# A nanobody interface with an Aminobacter DUF1344 protein

## The starting design

The starting design is a 125-residue nanobody directed at a DUF1344 domain-containing protein from Aminobacter. Every structure and binding change described here comes from computational modelling, and none is measured.

Target sequence: MRTLIITLAASLLSGSAWSASVEGVVKEYIRHTQVIVLIDGNLYAVPLDVAIPTELEPGAQVLITTDGRDATKVTAVALARK

Starting nanobody: QVQLVESGGGLVQTGGSLRLSCAASGRTISNYIMGWFRQAPGKEREFVSSISRSGGLTFYANSVKGRFTISRDNAKNTVYLQMNSLKAEDTAVYYCAAARFVSGYVDDPENYDYWGQGTQVTVSS

Computed backbone of the complex, before any changes:
């Protein structure tokens, strides 16, 4: 109880932008539109100003960070180095 | 603030096994990506393994794939590293780390906000 409340209050009081995390395995990366398709069928369009590691290929395990206010807005992509 | 405390290190023979634990306090780790790093004397800290918030994704350095297994128990606020088939090159201080979010590469220590004090693992031949 206390720990969860403190965590939530600290996040809100800091004024930090909200962010969410998506975990998945890449089914396909559509390079010309910069769309990541995950095995679960969900699609994530990656803005041009967000860096994409070169290892983004089918089968890669990926962590996608989205804006907490807009789950369609990708703000970061992370994966394991080869 | 998250405080991380590693345990389970020690002296073990080549081919042996150890299980490291990382107990967290201050906050629940359910919203954190958790990782293990290690540092041998005179060497830079290197990535060992990390596990996503849900535990659904696990990442391993090539040098430990197939030998080490990371896991988490969010109800116990604890992360584990099962180390099998230990080799002399696994000798190091092992650190637990926590990150709210990661960008670029999961093996980059700059992504991790909280770190434990470390536990020594020594593998003798």
């Amino acid at each position: 109880m206390r720990t969860l409340i403190i965590t939530l209050a600290a996040s809100l009081l800091s004024g930090s932008a909200w962010s969410a995390s998506v975990e998945g395995v890449v089914k396909e990366y559509i390079r010309h539109t910069q769309v990541i398709v995950l095995i679960d069928g969900n699609l994530y369009a990656v803005p041009l100003d967000v860096a994409i590691p070169t290892e983004l290929e089918p089968g890669a395990q990926v962590l996608i960070t989205t804006d907490g206010r807009d789950a369609t807005k990708v703000t970061a992509v992370a994966l394991a180095r080869k | 603030q998250v405080q991380l405390v590693e345990s389970g290190g020690g002296l073990v023979q080549t081919g042996g096994s150890l299980r490291l634990s990382c107990a967290a306090s201050g906050r629940t780790i359910s919203n954190y990506i958790m990782g293990w790093f290690r540092q041998a004397p005179g060497k830079e800290r290197e990535f060992v393994s990390s596990i996503s918030r849900s535990g659904g994704l696990t990442f391993y350095a090539n040098s430990v794939k197939g030998r080490f297994t990371i896991s988490r128990d969010n109800a116990k606020n604890t992360v584990y590293l099962q180390m099998n088939s230990l080799k002399a090159e696994d000798t190091a201080v092992y650190y637990c780390a926590a990150a709210r979010f990661v960008s670029g590469y999961v093996d980059d220590p700059e992504n991790y906000d909280y770190w434990g004090q470390g536990t020594q693992v020594t593998v003798s031949s």

Numbering runs sequentially along each chain, without an antibody numbering scheme. The binder sits on the target through two loops. CDR2 lies against target Ser21, Glu23, Gly24, Gln61, Leu63 and Ala80. CDR3 runs along the target strand containing Val77 and Ala78, pairing backbone to backbone with Val77 and Leu79. Its side chains reach from target Ser19 and Thr65 to the loop residues Pro53, Glu55 and Arg81.

Each mutant carries one or more swaps in the binder and is compared with the parent sequence, meaning the best design up to that point.

## Contacts with target Glu23 and Glu55

The swap p.Ser52Asp replaces a CDR2 serine that rests against target Glu23 and hydrogen-bonds to it. Built from the starting design, the mutant is predicted to be a far weaker binder. The model cannot place it reliably. A likely cause is that a small hydrogen-bond donor gives way to a carboxylate, which would repel the glutamate.

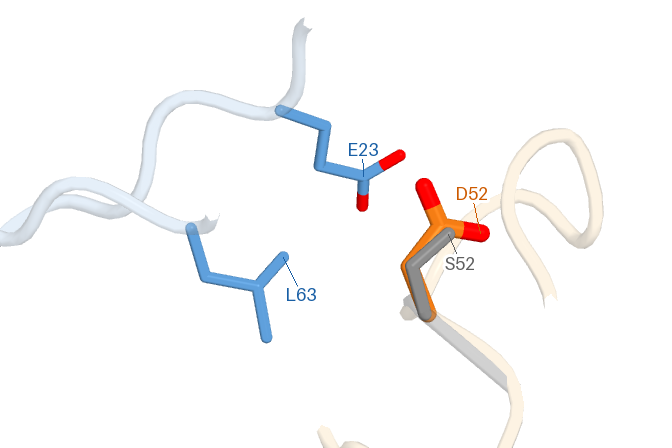
The p.Ser52Asp mutant laid onto the parent's pose near target Glu23 and Leu63, with the old side chain gray, the new one orange and target residues blue. Only one of the repeated predictions is pictured each time, with dashes for its possible hydrogen bonds; the text counts only contacts that most of the models share.

In CDR3, p.Tyr105Asp replaces a tyrosine that lies against target Pro53, Glu55, Leu79 and Arg81 and hydrogen-bonds to Glu55. The modelled interface is far worse than that of the parent sequence, and no dependable pose emerges. Aspartate probably cannot cover the ring's surface, and it brings negative charge near Glu55.

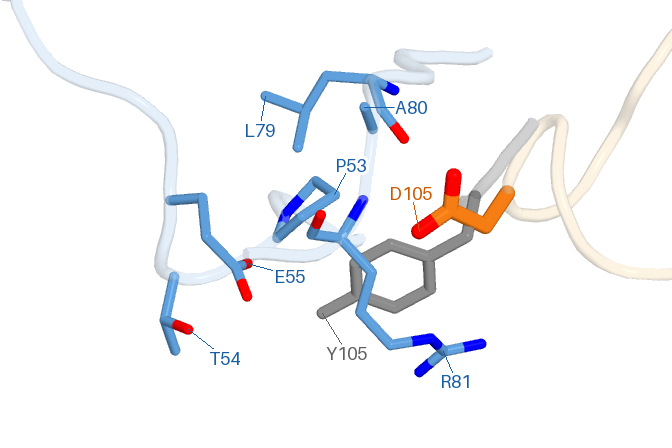
The p.Tyr105Asp mutant laid onto the parent's pose among target Pro53, Glu55, Leu79 and Arg81.

## CDR3 along the target strands

The swap p.Phe101Val changes a residue that touches target Ser19 and Thr65. In the computational screen, it is predicted to strengthen binding, and the mutant becomes the parent sequence. Val101 keeps only the Thr65 contact, and binder Leu57 loses target Gly24, so the contacts do not explain the gain. Possibly a compact, β-branched side chain suits this polar edge better than a bulky ring.

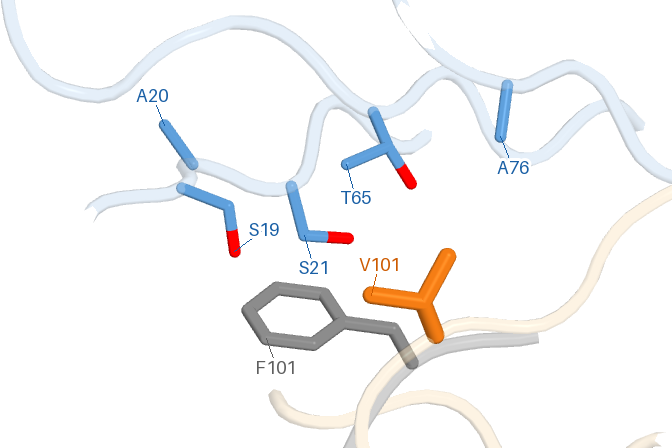
The p.Phe101Val swap beside target Ser19, Ser21 and Thr65.

Next door, p.Arg100Val alters a residue with no consistent target contact. The computed result is essentially no change, and the parent sequence stands. Val100 also finds no steady partner, which probably explains the indifference. Elsewhere, binder Leu57 gains target Leu63, while binder Arg53 loses its backbone hydrogen bond to target Glu23.

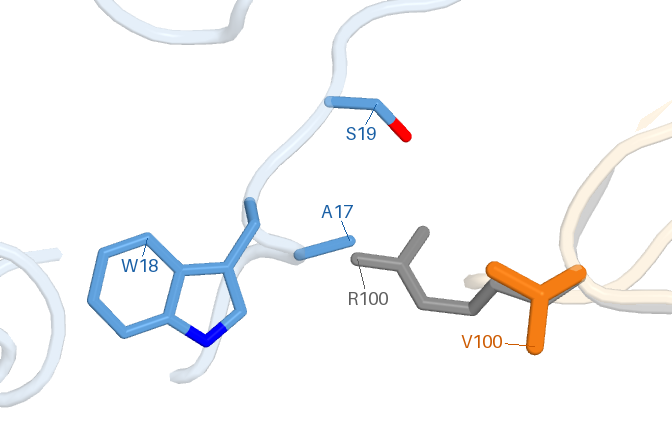
The p.Arg100Val swap with target Ala17, Trp18 and Ser19.

One mutant combines p.Val101Ser and p.Ser103Ile. Val101 rests on target Thr65, and Ser103 only grazes target Ala76, Val77 and Ala78. Toward the target, the mutant is expected to be much the weaker binder, and its placement is uncertain. Serine may give up useful nonpolar contact, or isoleucine may crowd the strand, but the two effects cannot be separated.

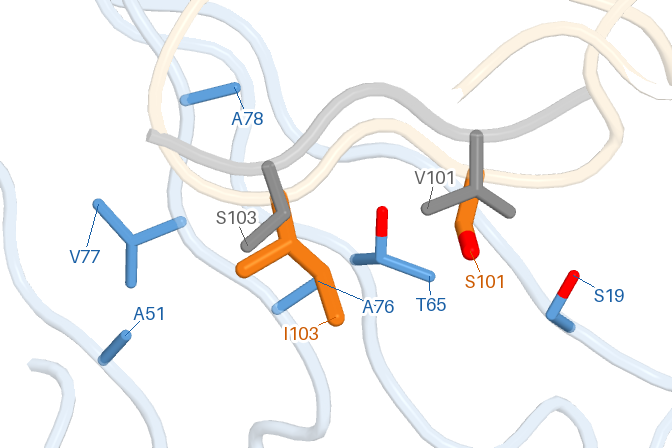
The p.Val101Ser and p.Ser103Ile swaps near target Thr65, Ala76, Val77 and Ala78.

The swap p.Asp107Gly removes a side chain that lies against target Arg81 and forms a salt bridge with it. The predicted interface is far poorer than the parent's, with no settled pose. Glycine offers the arginine no countercharge and may also loosen the loop.

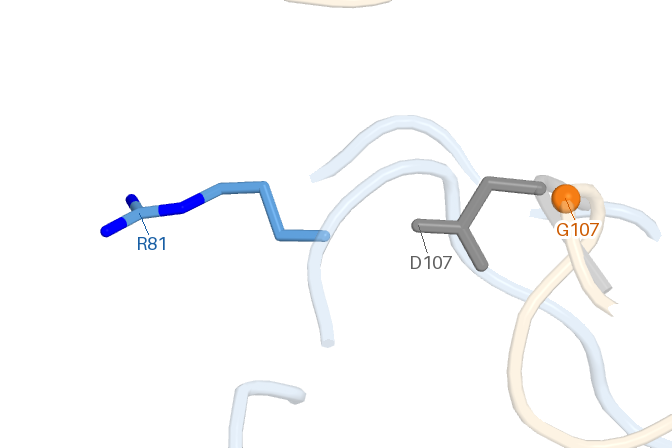
The p.Asp107Gly swap beside target Arg81.

With p.Gly104Leu, a side chain is added to a residue whose backbone hydrogen-bonds with target Val77 and Leu79. The screen predicts stronger binding, and this swap joins Val101 in the parent sequence. Leu104 preserves the backbone pairing and now nestles against target Ala51, Ile52 and Pro53. Covering this hydrophobic patch, which glycine cannot reach, probably accounts for the gain, even though binder Arg53 loses its backbone bond to target Glu23.

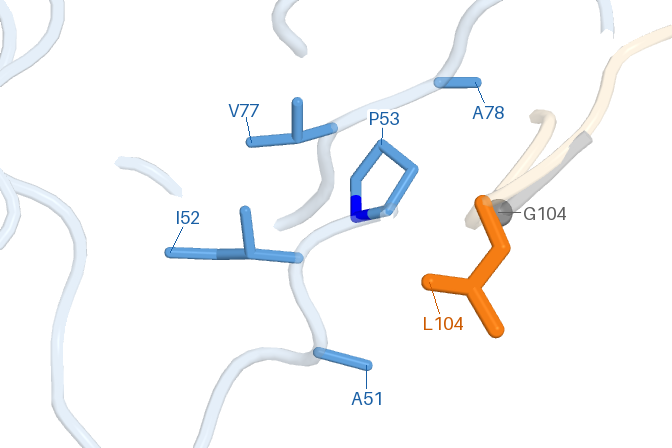
The p.Gly104Leu swap among target Ala51, Ile52, Pro53, Val77 and Ala78.

## CDR2 and the neighbouring loops

In the current parent, binder Arg53 hydrogen-bonds to target Ser19 and leans on Ser21. For p.Arg53Lys, the model reports about the same binding, and the swap is not kept. Lys53 retains Ser21, drops the Ser19 bond and restores the backbone bond to target Glu23. The two long, basic side chains appear to make a roughly even trade.

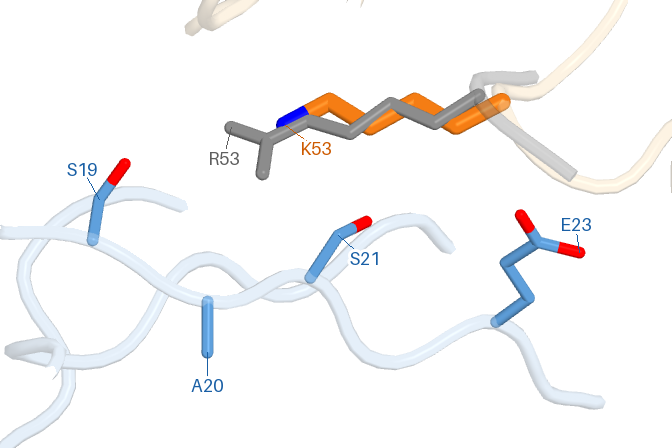
The p.Arg53Lys swap beside target Ser19, Ser21 and Glu23.

The same swap is then paired with p.Asn31Asp, at a CDR1 position without a steady target contact. This mutant is predicted to be neither stronger nor weaker, so the parent sequence is unchanged. Lys53 behaves as before, and Asp31 gains no partner, suggesting that its charge lies too far from the target to matter.

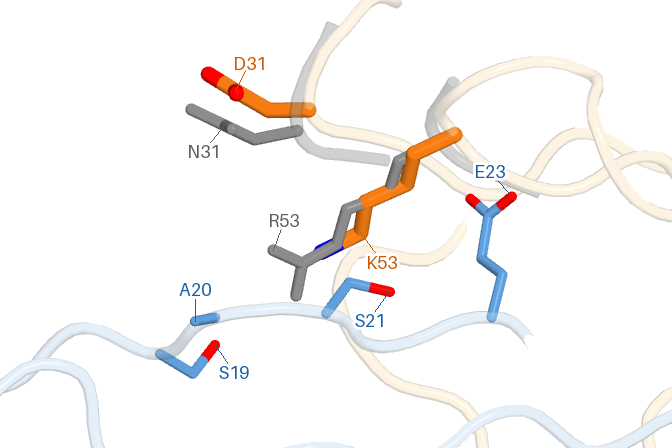
The p.Asn31Asp and p.Arg53Lys mutant, with target Ser19, Ser21 and Glu23.

Another mutant joins p.Gly56Ser, at a CDR2 residue that just brushes target Glu23, with p.Tyr105Leu, at the tyrosine spanning target Pro53, Glu55, Leu79 and Arg81. Its modelled interface is far worse than the parent's. Ser56 and the backbone of binder Arg53 both gain hydrogen bonds to Glu23, but Leu105 touches only Arg81. The lost tyrosine contacts are the likelier cause, although neither swap is tested alone.

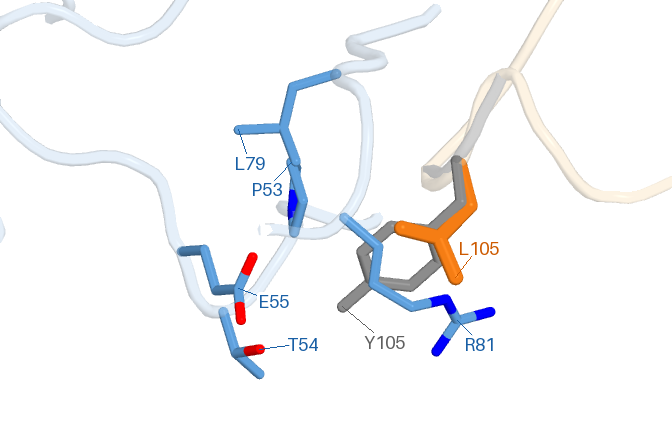
The p.Tyr105Leu swap near target Pro53, Glu55, Leu79 and Arg81.

## The surface from target Leu63 to Arg81

The swap p.Val102Leu lengthens a side chain that sits on target Ala78 in this parent. It is predicted to weaken binding and is set aside. Leu102 makes only glancing contact with target Leu63, Ala76, Val77 and Ala78, while binder Val106 picks up Ala78. The site seems to suit valine's short, branched shape, which extra hydrophobic bulk does not replace.

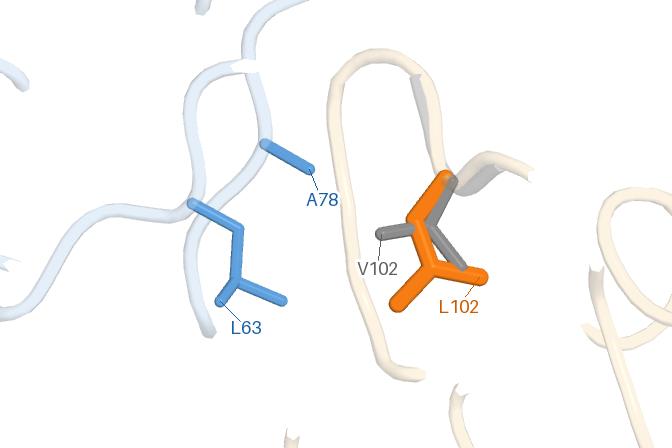
The p.Val102Leu swap beside target Leu63 and Ala78.

Next, p.Arg53Lys, at the residue touching target Ser19 and Ser21, is combined with p.Asp107Glu, at the salt bridge to target Arg81. The computed result is an improvement, and both swaps enter the parent sequence. Lys53 again trades the Ser19 bond for a backbone bond to target Glu23. Glu107 lies against target Ala80 and Arg81 and hydrogen-bonds to the Arg81 backbone, while binder Asp108 takes over the salt bridge. Because p.Arg53Lys alone is neutral in the same parent, the gain probably comes from glutamate's longer reach, which lets two acidic residues engage Arg81.

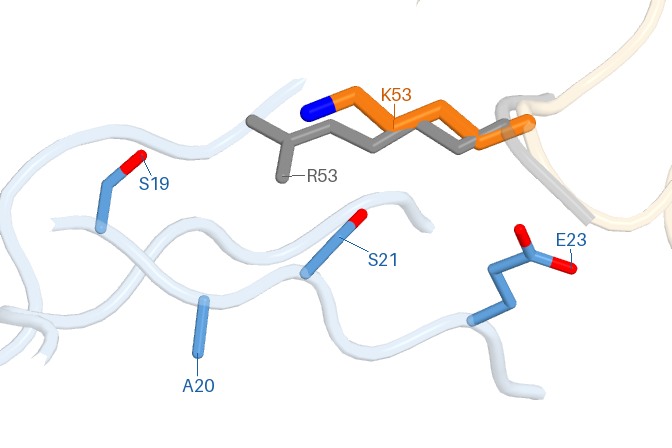
The p.Arg53Lys swap with target Ser19, Ala20, Ser21 and Glu23.

The swap p.Tyr105Glu puts a flexible acid in place of the ring that covers target Pro53 and Leu79, between Glu55 and Arg81. The mutant is predicted to be a far weaker binder and has no reliable pose. Despite being longer than aspartate, glutamate presumably also lacks the necessary flat surface and repels Glu55.

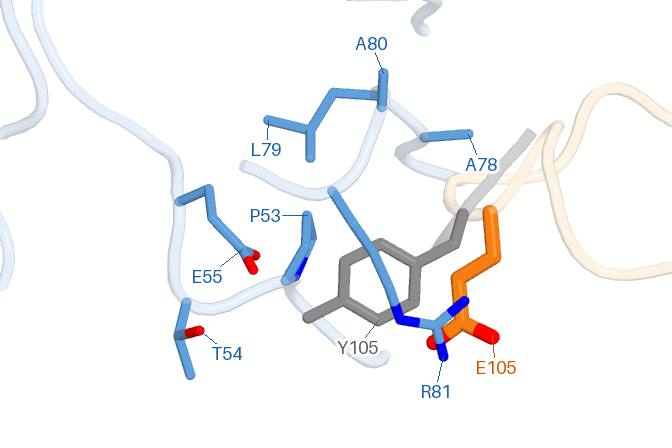
The p.Tyr105Glu mutant laid onto the parent's pose near target Pro53, Glu55, Leu79 and Arg81.

In CDR2, p.Phe59Ser replaces a ring that rests on target Gln61, Leu63 and Ala80. The modelled interface falls far below the parent's, and the binder's position becomes uncertain. Serine is probably too small and polar to cover this largely nonpolar surface.

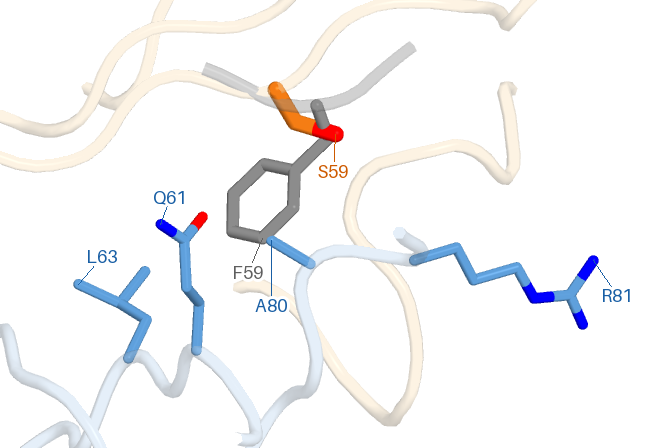
The p.Phe59Ser swap near target Gln61, Leu63 and Ala80.

The swap p.Val102Tyr enlarges a residue that, in the present parent, touches both target Leu63 and Ala78. The screen predicts much weaker binding and yields no trustworthy pose. Taken with the leucine mutant, this suggests a tight space in which the penalty grows with side-chain size.

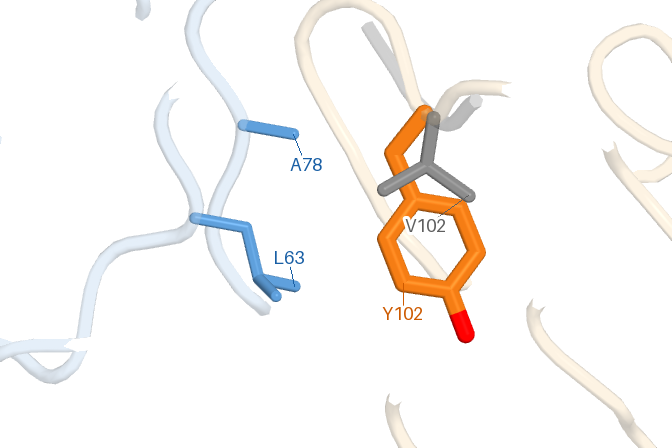
The p.Val102Tyr swap beside target Leu63 and Ala78.

With p.Glu107Arg, the charge is reversed at the residue that lies on target Ala80 and Arg81 and bonds to the latter's backbone. The computed result is a large regression, with no clear binding arrangement. An arginine would be expected to repel Arg81 and could not accept that hydrogen bond through its side chain.

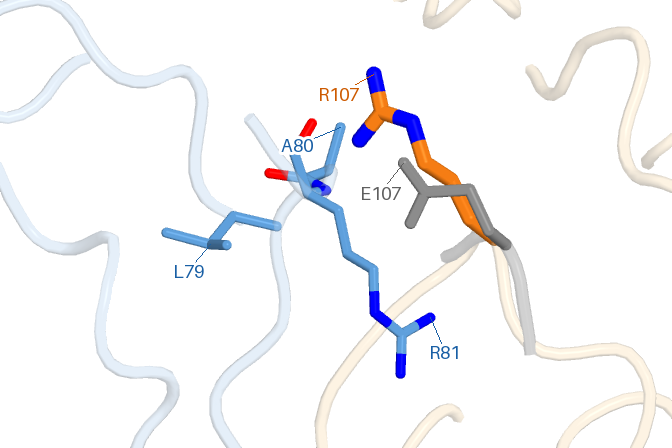
The p.Glu107Arg mutant laid onto the parent's pose beside target Leu79, Ala80 and Arg81.

The swap p.Tyr105Arg places a positive charge where the tyrosine bonds to target Glu55 and touches Pro53, Leu79 and Arg81. This mutant is expected to bind far more weakly than the parent sequence, and the model cannot position it with confidence. Arginine could in principle pair with Glu55, but it would also approach Arg81. Since acids fare poorly too, the site probably depends on the ring's shape more than on charge.

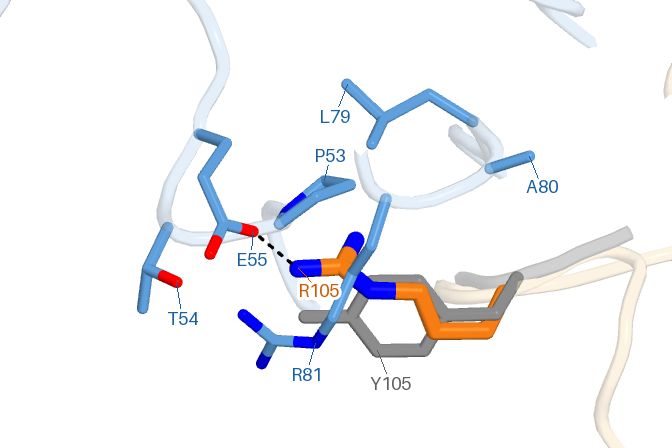
The p.Tyr105Arg swap among target Pro53, Glu55, Leu79 and Arg81.

The swap p.Val106Leu alters a residue that pairs its backbone with target Leu79 and rests on Leu79 and Ala80. The predicted interface is far worse than the parent's, and no firm pose is found. Valine favors the extended backbone used in strand pairing, and the longer leucine may push the chains apart.

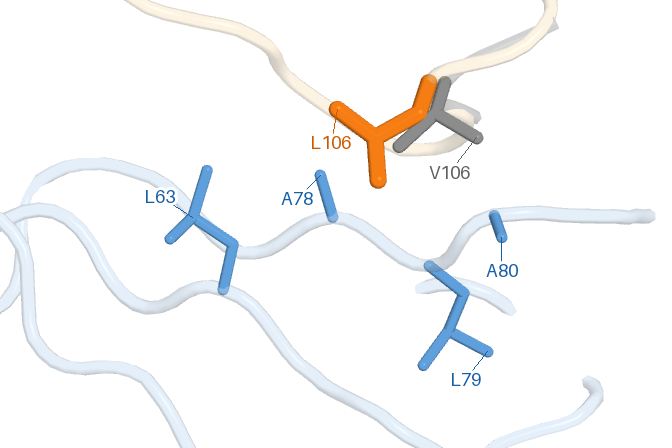
The p.Val106Leu swap near target Leu63, Ala78, Leu79 and Ala80.

Together, p.Leu104Gly and p.Glu107Asp restore two starting residues, replacing the leucine on target Ala51, Ile52 and Pro53 and the glutamate on target Ala80 and Arg81. In the screen, they are predicted to weaken binding greatly, and the parent sequence stands. Gly104 keeps the backbone pairing but leaves the hydrophobic patch. Asp107 regains its salt bridge to Arg81, while binder Asp108 loses its own. The loss cannot be divided between the swaps, but it agrees with the earlier gains at these positions.

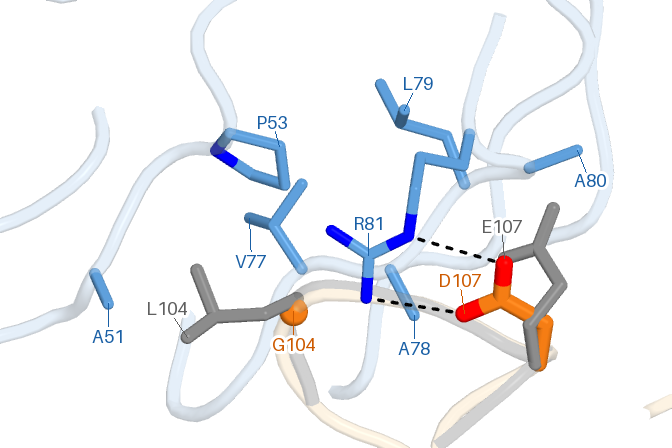
The p.Leu104Gly and p.Glu107Asp swaps with target Ala51, Pro53, Ala80 and Arg81.

## The whole interface

The best design carries p.Arg53Lys, p.Phe101Val, p.Gly104Leu and p.Asp107Glu. It is predicted to bind far better than the starting design, and its interface is modelled with confidence.

Final nanobody: QVQLVESGGGLVQTGGSLRLSCAASGRTISNYIMGWFRQAPGKEREFVSSISKSGGLTFYANSVKGRFTISRDNAKNTVYLQMNSLKAEDTAVYYCAAARVVSLYVEDPENYDYWGQGTQVTVSS

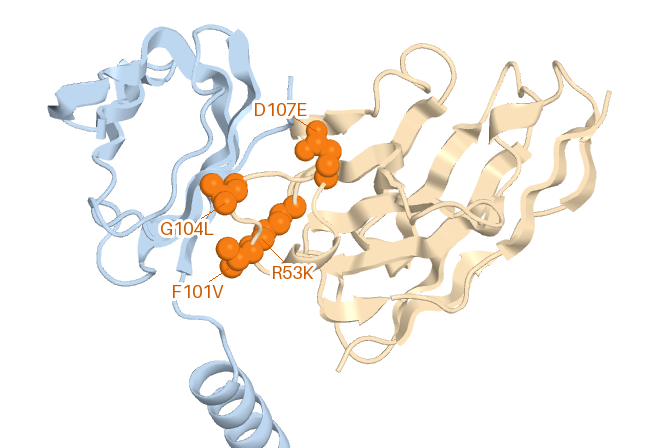
The final complex, with the target pale blue, the binder pale orange and the side chains that differ from the start as orange spheres.

The predictions favor a CDR3 that pairs backbone to backbone with target Val77 and Leu79 and fits closely on either side. They prefer compact valines at binder positions 101, 102 and 106, leucine at 104 to cover target Ala51, Ile52 and Pro53, and tyrosine at 105 to span target Pro53 and Leu79 while bonding to Glu55. Target Arg81 is best served by binder Glu107, with Asp108 supplying the salt bridge.

In CDR2, they favor keeping the small donor Ser52 against target Glu23 and the ring of Phe59 over target Leu63 and Ala80. Binder position 53 accepts arginine or lysine, and positions 31 and 100 tolerate the swaps tried. The changes to avoid, by these predictions, are an acid at binder position 52, a small polar residue at 59, extra bulk at 102 or 106, loss of the ring at 105, and a missing or reversed charge at 107.